The target was protein ElaA from Escherichia coli.

Target sequence: MIEWQDLHHSELSVSQLYALLQLRCAVFVVEQNCPYQDIDGDDLTGDNRHILGWKNDELVAYARILKSDDDLEPVVIGRVIVSEALRGEKVGQQLMSKTLETCTHHWPDKPVYLGAQAHLQNFYQSFGFIPVTEVYEEDGIPHIGMAREVIQA

Starting binder sequence: VAEVPITADDRDLEILVRVFAFAARLIRERGLGAGSALGYLFRAVGSQNRRLGRRVKRAFRSVPPSERDYVAFVLRDRRGRERLRVEFRLGQ

Backbone model:
């Protein structure tokens, strides 16, 4: 059973911040063997939020939500991680559902954007995302920009 | 029409041309609102190059708010030659 937290960046404890940054480094820098600046200055500012998923006191799922104060910009989901041991147990679906619930709760009038690895396109399409860029390569890995429009009543 | 010129080297210009052309197609072919398309465009450029994304936003923000109802981005190479022009009808 995954215990979910939805935290404004100011609600993060030092331990929670360390855990999420440790997980991001392990996955995006070490596992993917891609040196880039993962800690990019967006983790502790504005209205940005963090979705943490815990199992047995271990952080096993994570997403970051960026909210710009620019009226034209969408809400951005990024840094999406599901522990390798839990893939195929629908944890990715739970993470995306919780993350989108947070987006809708706080910003119901804002569309949502994410940059996806292209092989995950069908997964994100199942949540209502559509492609909004061509496929592009980043460090040899195909990516695609995707967005979810606001659902009007 | 307020023009927003952006001059870039070949690498950055390739990103801009592809992203801006796709945004124009979303408006034309999918009926996406111009404001939404522009917002996604800002994020798409930034995803590929953070500094370039900030530069595009800054260039747009240099247009006075009263002149933003109809904006044309004009993408140029370093010799000043126009590679692409895309218009956004943002009307209040």
């Amino acid at each position: 059973m995954i215990e979910w937290q939805d935290l404004h960046h100011s609600e993060l404890s030092v331990s929670q911040l360390y855990a999420l940054l440790q997980l991001r480094c392990a996955v995006f820098v070490v596992e993917q063997n891609c040196p880039y600046q993962d800690i990019d200055g967006d983790d502790l500012t504005g209205d940005n939020r963090h979705i943490l998923g815990w199992k047995n006191d271990e952080l096993v799922a994570y997403a970051r939500i960026l909210k710009s104060d620019d009226d034209l910009e969408p809400v951005v989901i990024g840094r999406v991680i599901v522990s390798e041991a839990l893939r195929g147990e629908k944890v990715g679906q739970q993470l995306m559902s919780k993350t989108l619930e947070t987006c809708t709760h706080h910003w119901p009038d804002k569309p949502v954007y994410l940059g996806a690895q292209a092989h995950l396109q069908n997964f994100y399409q199942s949540f209502g995302f559509i492609p909004v860029t061509e496929v592009y390569e980043e460090d040899g890995i195909p990516h695609i920009g995707m967005a979810r429009e606001v659902i009007q009543a | 029409v307020a023009e927003v010129p952006i001059t870039a080297d070949d690498r950055d210009l390739e990103i801009l041309v592809r992203v801006f052309a796709f945004a124009a197609r979303l408006i034309r072919e999918r009926g996406l609102g111009a404001g939404s398309a522009l917002g996604y465009l800002f994020r798409a450029v930034g995803s590929q190059n953070r500094r370039l994304g900030r530069r595009v936003k800054r260039a747009f923000r240099s247009v006075p708010p009263s002149e933003r109802d109809y904006v044309a981005f004009v993408l140029r190479d370093r010799r000043g030659r126009e590679r692409l022009r895309v218009e956004f009808r943002l009307g209040q």

All structures and binding outcomes described here were predicted from models of the complex, and none was measured.

With L32H+G39I+S47N, the first candidate was predicted to bind less readily than the template, meaning the best design so far, here the starting binder. In helix 2, I39 pressed against target L72, E73 and P74, which glycine had only grazed, while H32 and N47 made marginal contacts. Binder Y40 lost its packing on target P74 and Y113, perhaps crowded by its larger neighbour.

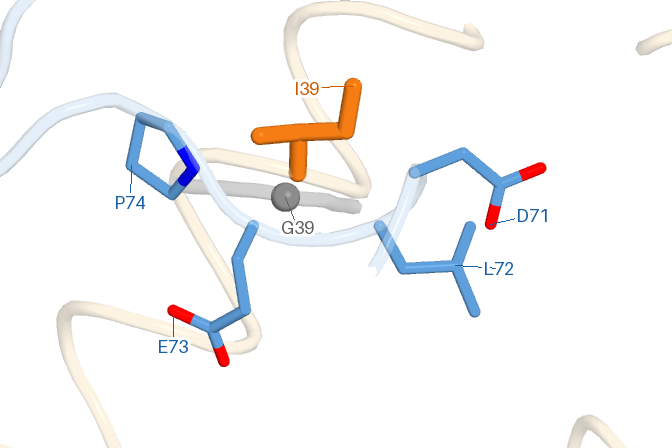
G39I is shown by target D71, L72, E73 and P74, with the old side chain gray, the new one orange and target residues blue. Dashes in these pictures mark polar contacts in a single prediction; a bond that most other predictions lack is treated as absent in the text.

G35W+F42V+R61H pushed predicted binding neither up nor down. W35 covered target D71 and L72 and hydrogen-bonded to the D71 backbone, while V42 stayed peripheral. H61 replaced a salt bridge to target D70 with a hydrogen bond and packing. The added contacts brought no net benefit, and the template was kept.

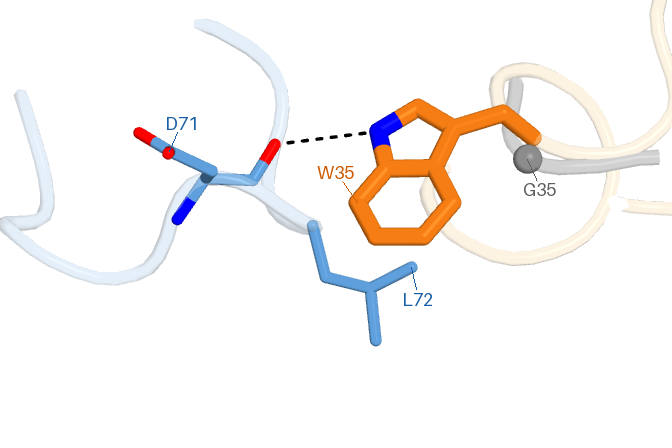
G35W is shown beside target D71 and L72.

Against the template, R43D+R50K gave far weaker predicted binding. R43 in helix 2 had paired with target E73 and lain across P74, V76 and Y113; aspartate kept only the Y113 contact. K50 in helix 3 retained the salt bridge to target D40 but lost that to D42. A carboxylate near target E73 was plausibly repelled, although either change could have contributed.

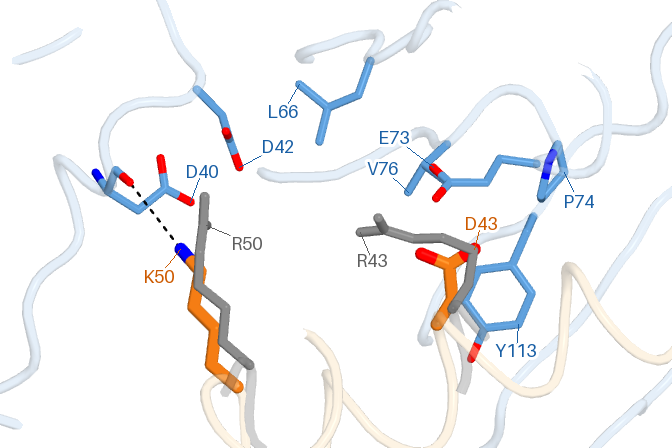
R43D+R50K appears with target D40, D42, E73, P74, V76 and Y113.

Carrying R18F+K57R, the binder was expected to bind far less readily. R18 in helix 1 had formed a salt bridge with target E134 and a hydrogen bond to the V135 backbone. Phenylalanine, capable of neither, merely rested against E134. Because R57 preserved the salt bridge to target E73, R18F seemed the likelier cause.

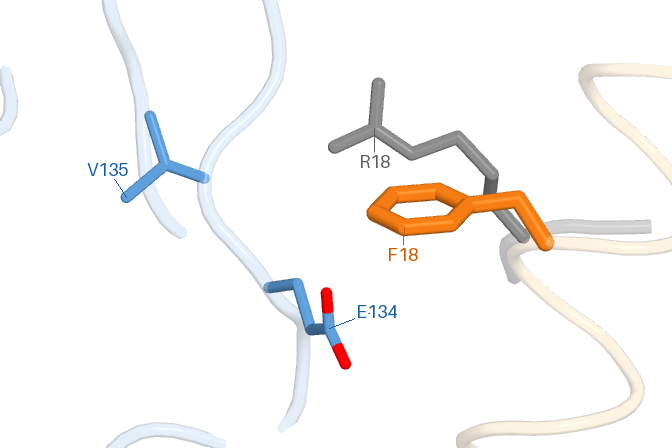
R18F is drawn with target E134 and V135.

G35W+R50F drove predicted binding sharply downward. W35 added packing on target L72, but F50 gave up the salt bridges to target D40 and D42 and found no stable partner. Since W35 had been tolerated in another combination, the result suggested that an aromatic ring suited this acidic loop poorly.

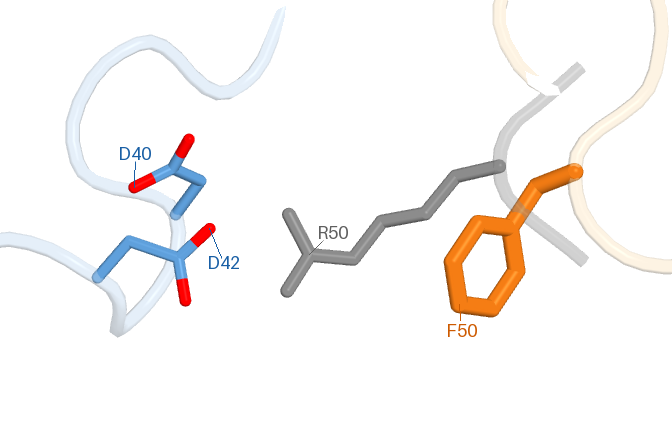
R50F is shown near target D40 and D42.

Compared with the template, K57Y was about equivalent in predicted binding. The lysine in helix 3 had paired with target E73, whereas tyrosine packed against target D70 and hydrogen-bonded to it. One interaction may have compensated for the other, and the change was not retained.

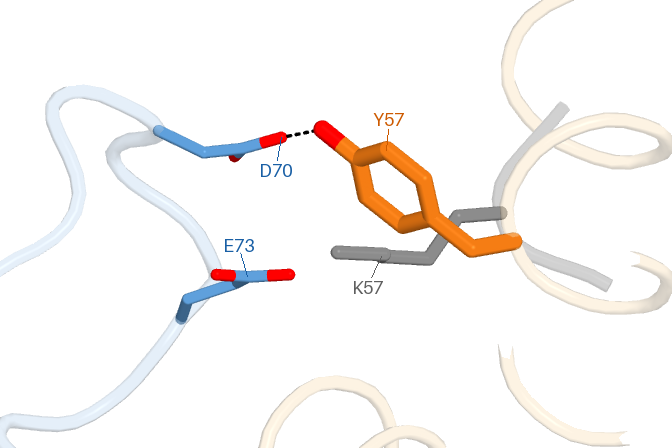
K57Y appears beside target D70 and E73.

With Y40M+F60Q+R61N, the binder was predicted to bind far less readily. Y40 in helix 2 had touched target P74, P111, Y113, V132, A147 and E149, while F60 had rested on target L72 and R61 had paired with target D70. The candidate could not be placed reliably on the target, so its new contacts were unknown. Removing two aromatic side chains, especially the widely engaged tyrosine, offered a plausible explanation.

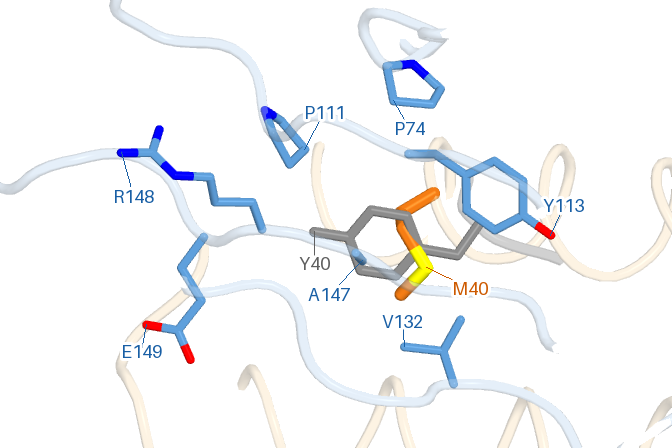
Y40M is shown among target P74, P111, Y113, V132, A147 and E149.

L32N+R50L left predicted binding essentially where it was. In the binder loop, N32 exchanged packing on target E149 for a hydrogen bond, while L50 lost the salt bridges to target D40 and D42. The new bond, together with added packing of binder F22 on target P131 and binder L26 on target I130, may have offset that loss.

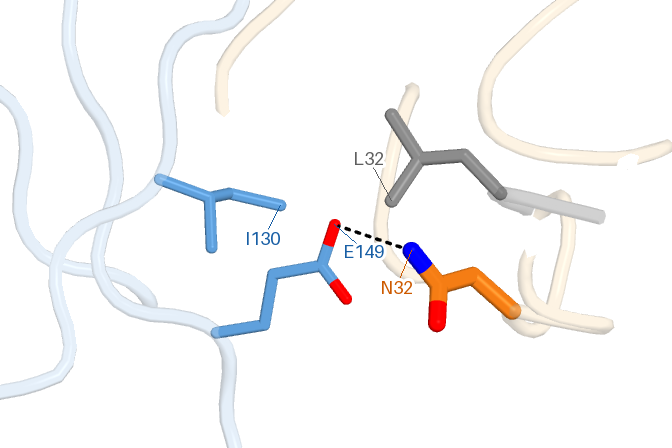
L32N is drawn with target I130 and E149.

Relative to the template, R43A gave stronger predicted binding. Alanine surrendered the salt bridge to target E73 and the contact with V76, but still packed on P74 and Y113. Nearby, binder F42 gained contact with target E73, and binder A44 and S47 engaged target Y113. A compact, nonpolar side chain probably let helix 2 settle better on this surface. This candidate became the template.

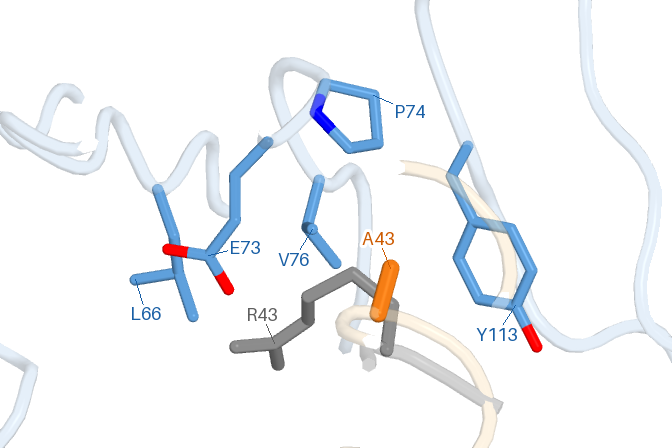
R43A appears with target E73, P74, V76 and Y113.

Given R18M+L32T+R61N, the binder was expected to bind much as before. M18 traded arginine's polar interactions for packing on target E134 and Y136, which a flexible chain might manage more easily than a rigid ring. L32 and R61 made only glancing contacts in this template, so probably had little to lose.

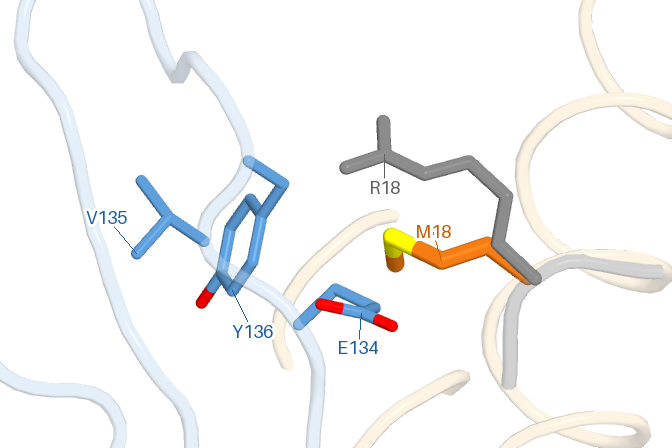
R18M is shown beside target E134, V135 and Y136.

R50H pushed predicted binding downward. Arginine had formed a salt bridge with target D42, which the shorter, mostly neutral histidine scarcely reached, and binder S47 lost its hydrogen bond to target Y113. Made alone, this change supported the value of a long, positive side chain at position 50.

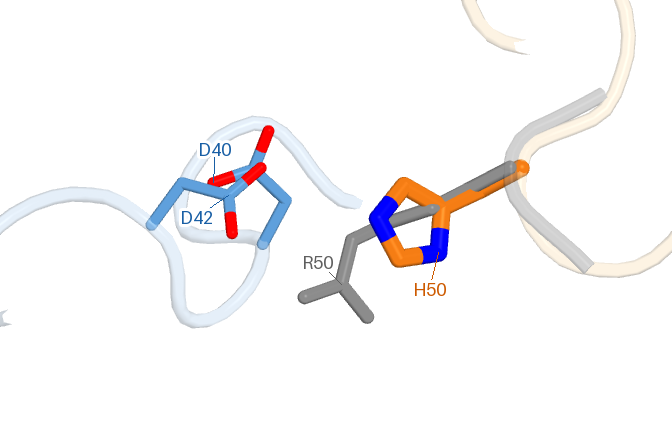
R50H is drawn near target D40 and D42.

Set against the template, F22R+Y40W was weaker in predicted binding. R22 kept phenylalanine's packing on target V132 and T133 and formed a salt bridge with E134. W40 held most of tyrosine's contacts but lost both packing and a hydrogen bond at target E149. Binder R50 also parted from target D42, suggesting a wider shift that could not be assigned to either change.

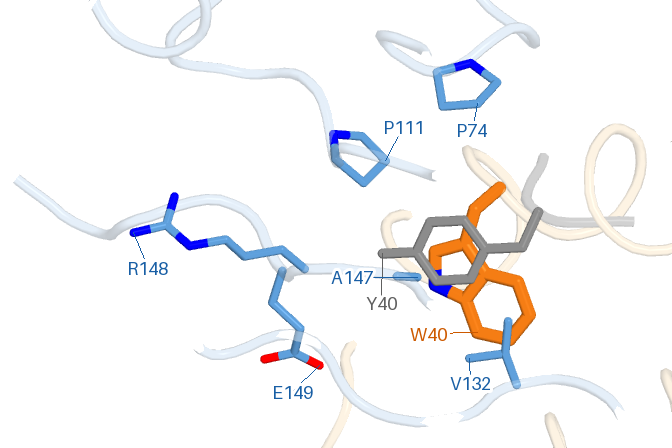
Y40W appears among target P74, P111, V132, A147 and E149.

With G33P, the binder was predicted to bind about as readily as before. Neither glycine nor proline made lasting contact with the target from this loop position. The loop apparently tolerated a more restricted backbone without profiting from it.

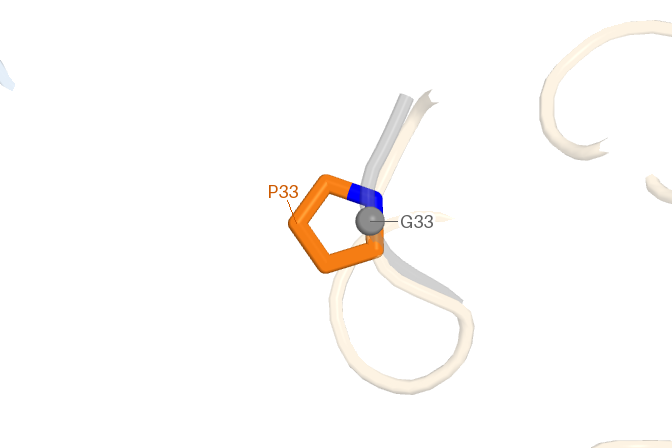
G33P is shown with no target residue close enough to be drawn.

L32I+S47E moved predicted binding upward. E47 in helix 2 packed against target Y113, replacing serine's hydrogen bond, while I32 only brushed target I130 and E149. The longer glutamate may have offered the ring more surface, but these modest differences did not clearly explain the gain. Both changes entered the template.

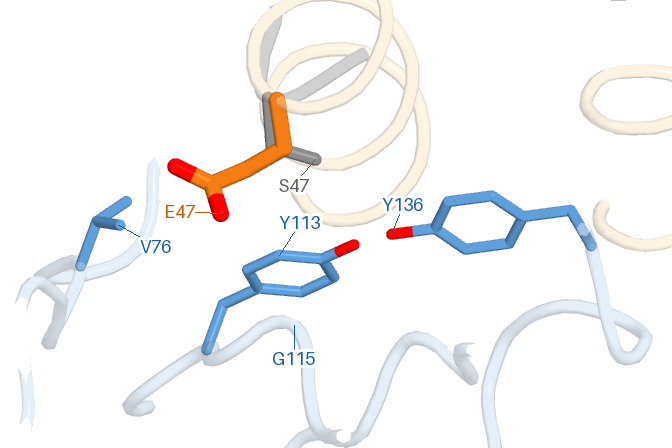
S47E is drawn with target V76, Y113, G115 and Y136.

G46R and the template were roughly equivalent in predicted binding. Arginine reached from helix 2 to form a salt bridge with target D42, where glycine had made no stable contact. Exposed ion pairs often barely repay the cost of shedding water and ordering a long side chain, which may have applied here. The template stayed unchanged.

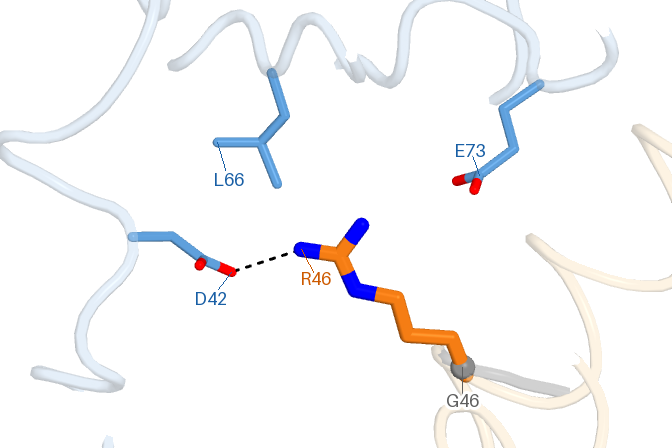
G46R appears near target D42, L66 and E73.

Bearing L26D+R30I, the binder was expected to bind less readily. D26 in helix 1 still lay against target V132, and I30, like arginine, only skimmed target I130 and P131. Although the partners were the same, a charge now met a nonpolar valine in place of leucine, a likely source of the penalty.

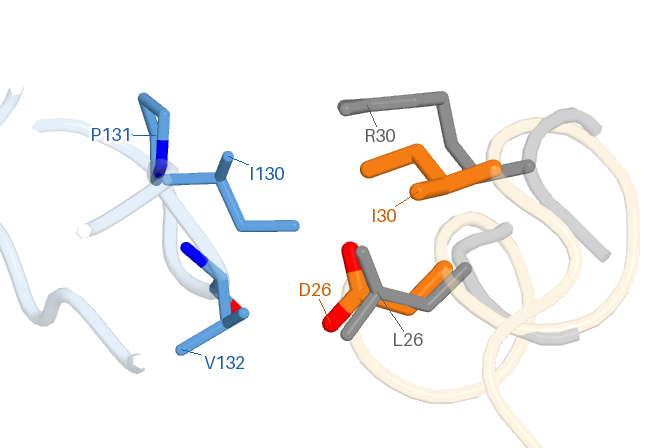
L26D+R30I is shown with target I130, P131 and V132.

S36T+A43V+G46R nudged predicted binding slightly upward. V43 kept alanine's packing on target P74 and Y113 and extended it to V76. R46 now paired with target E73, and T36 remained marginal. Binder Y40 regained target Y113 but lost E149. Valine may have filled the site more fully while R46 supplied the charge once provided by R43, although neither effect was isolated. All three changes were carried forward.

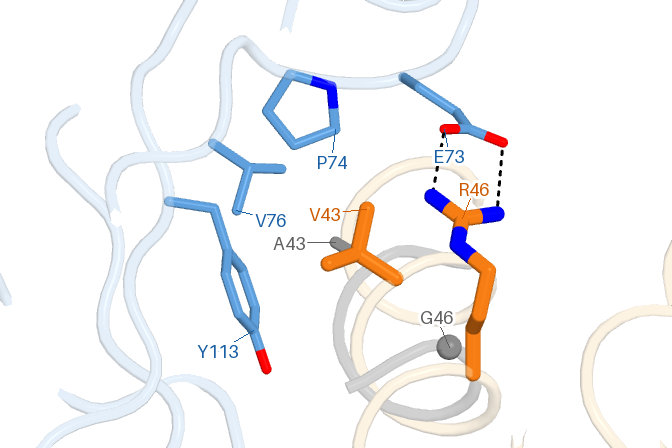
A43V+G46R is drawn with target E73, P74, V76 and Y113.

Compared with the template, R18S gave similar predicted binding. Serine was too short to do more than graze target E134, and arginine's salt bridge disappeared. Binder R25 paired with that glutamate instead, which may have covered the loss. The template kept R18.

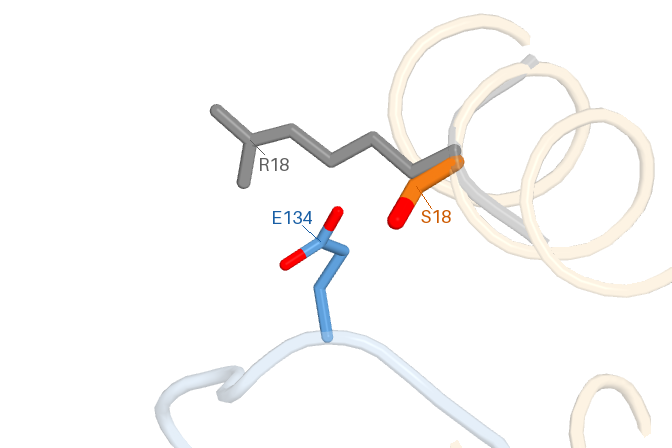
R18S appears beside target E134.

With T7D+G33P+G35R, the binder was predicted to bind much as before. Positions 7, in strand 1, and 33, in the loop, still had no stable target contact. R35 formed a salt bridge with target D71 and packed on L72, but these additions yielded no net gain, and the changes were not retained.

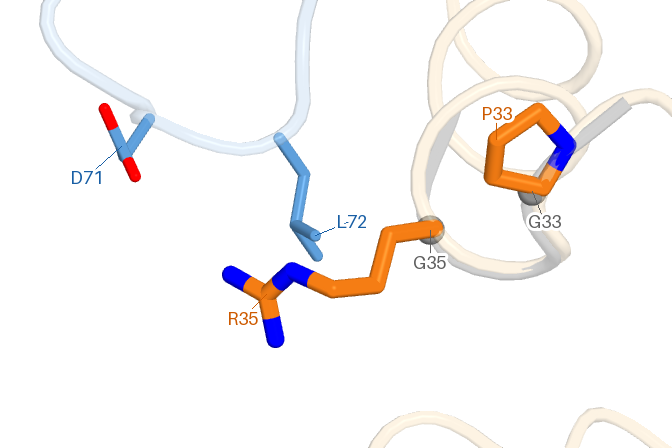
G33P+G35R is shown with target D71 and L72.

The best design overall therefore carried L32I+S36T+R43V+G46R+S47E relative to the starting binder. Its predicted binding was far stronger than at the start, and its interface was modelled with confidence.

Final binder sequence: VAEVPITADDRDLEILVRVFAFAARLIRERGIGAGTALGYLFVAVREQNRRLGRRVKRAFRSVPPSERDYVAFVLRDRRGRERLRVEFRLGQ

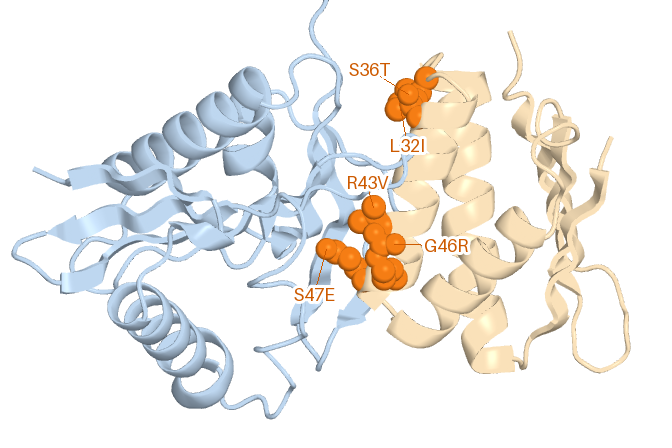
The whole final complex is shown with the target pale blue, the binder pale orange and the side chains that differ from the start as orange spheres.

The predictions favored a binder whose helix 2 fitted closely over a largely nonpolar patch of ElaA. Binder Y40 carried the broadest contact, spanning target P74, P111, Y113, V132 and A147, and both candidates that replaced it fared worse, though each included other changes. Position 43 was best served by a small nonpolar residue, alanine or valine, against target P74 and Y113. Binder F22 and L26 extended the packing around target V132, and binder F60 covered target L72. Isoleucine at 32 and glutamate at 47 were favored as a pair.

Around this patch, the predictions favored positive side chains facing acidic loops: binder R50 at target D42, binder K57 at target D70 and E73, and, in the final combination, binder R46 at target E73. Arginine at 50 had the clearest support, although leucine was tolerated alongside L32N, and position 57 also accepted tyrosine. Binder R18 paired with target E134 but could give way to serine or methionine.

The models argued against histidine at 50 and, less certainly because the changes came in groups, against phenylalanine at 18 or 50, aspartate at 26 or 43, and added bulk at 39. Extra contacts at the rim, such as those from position 35, were not enough to improve predicted binding.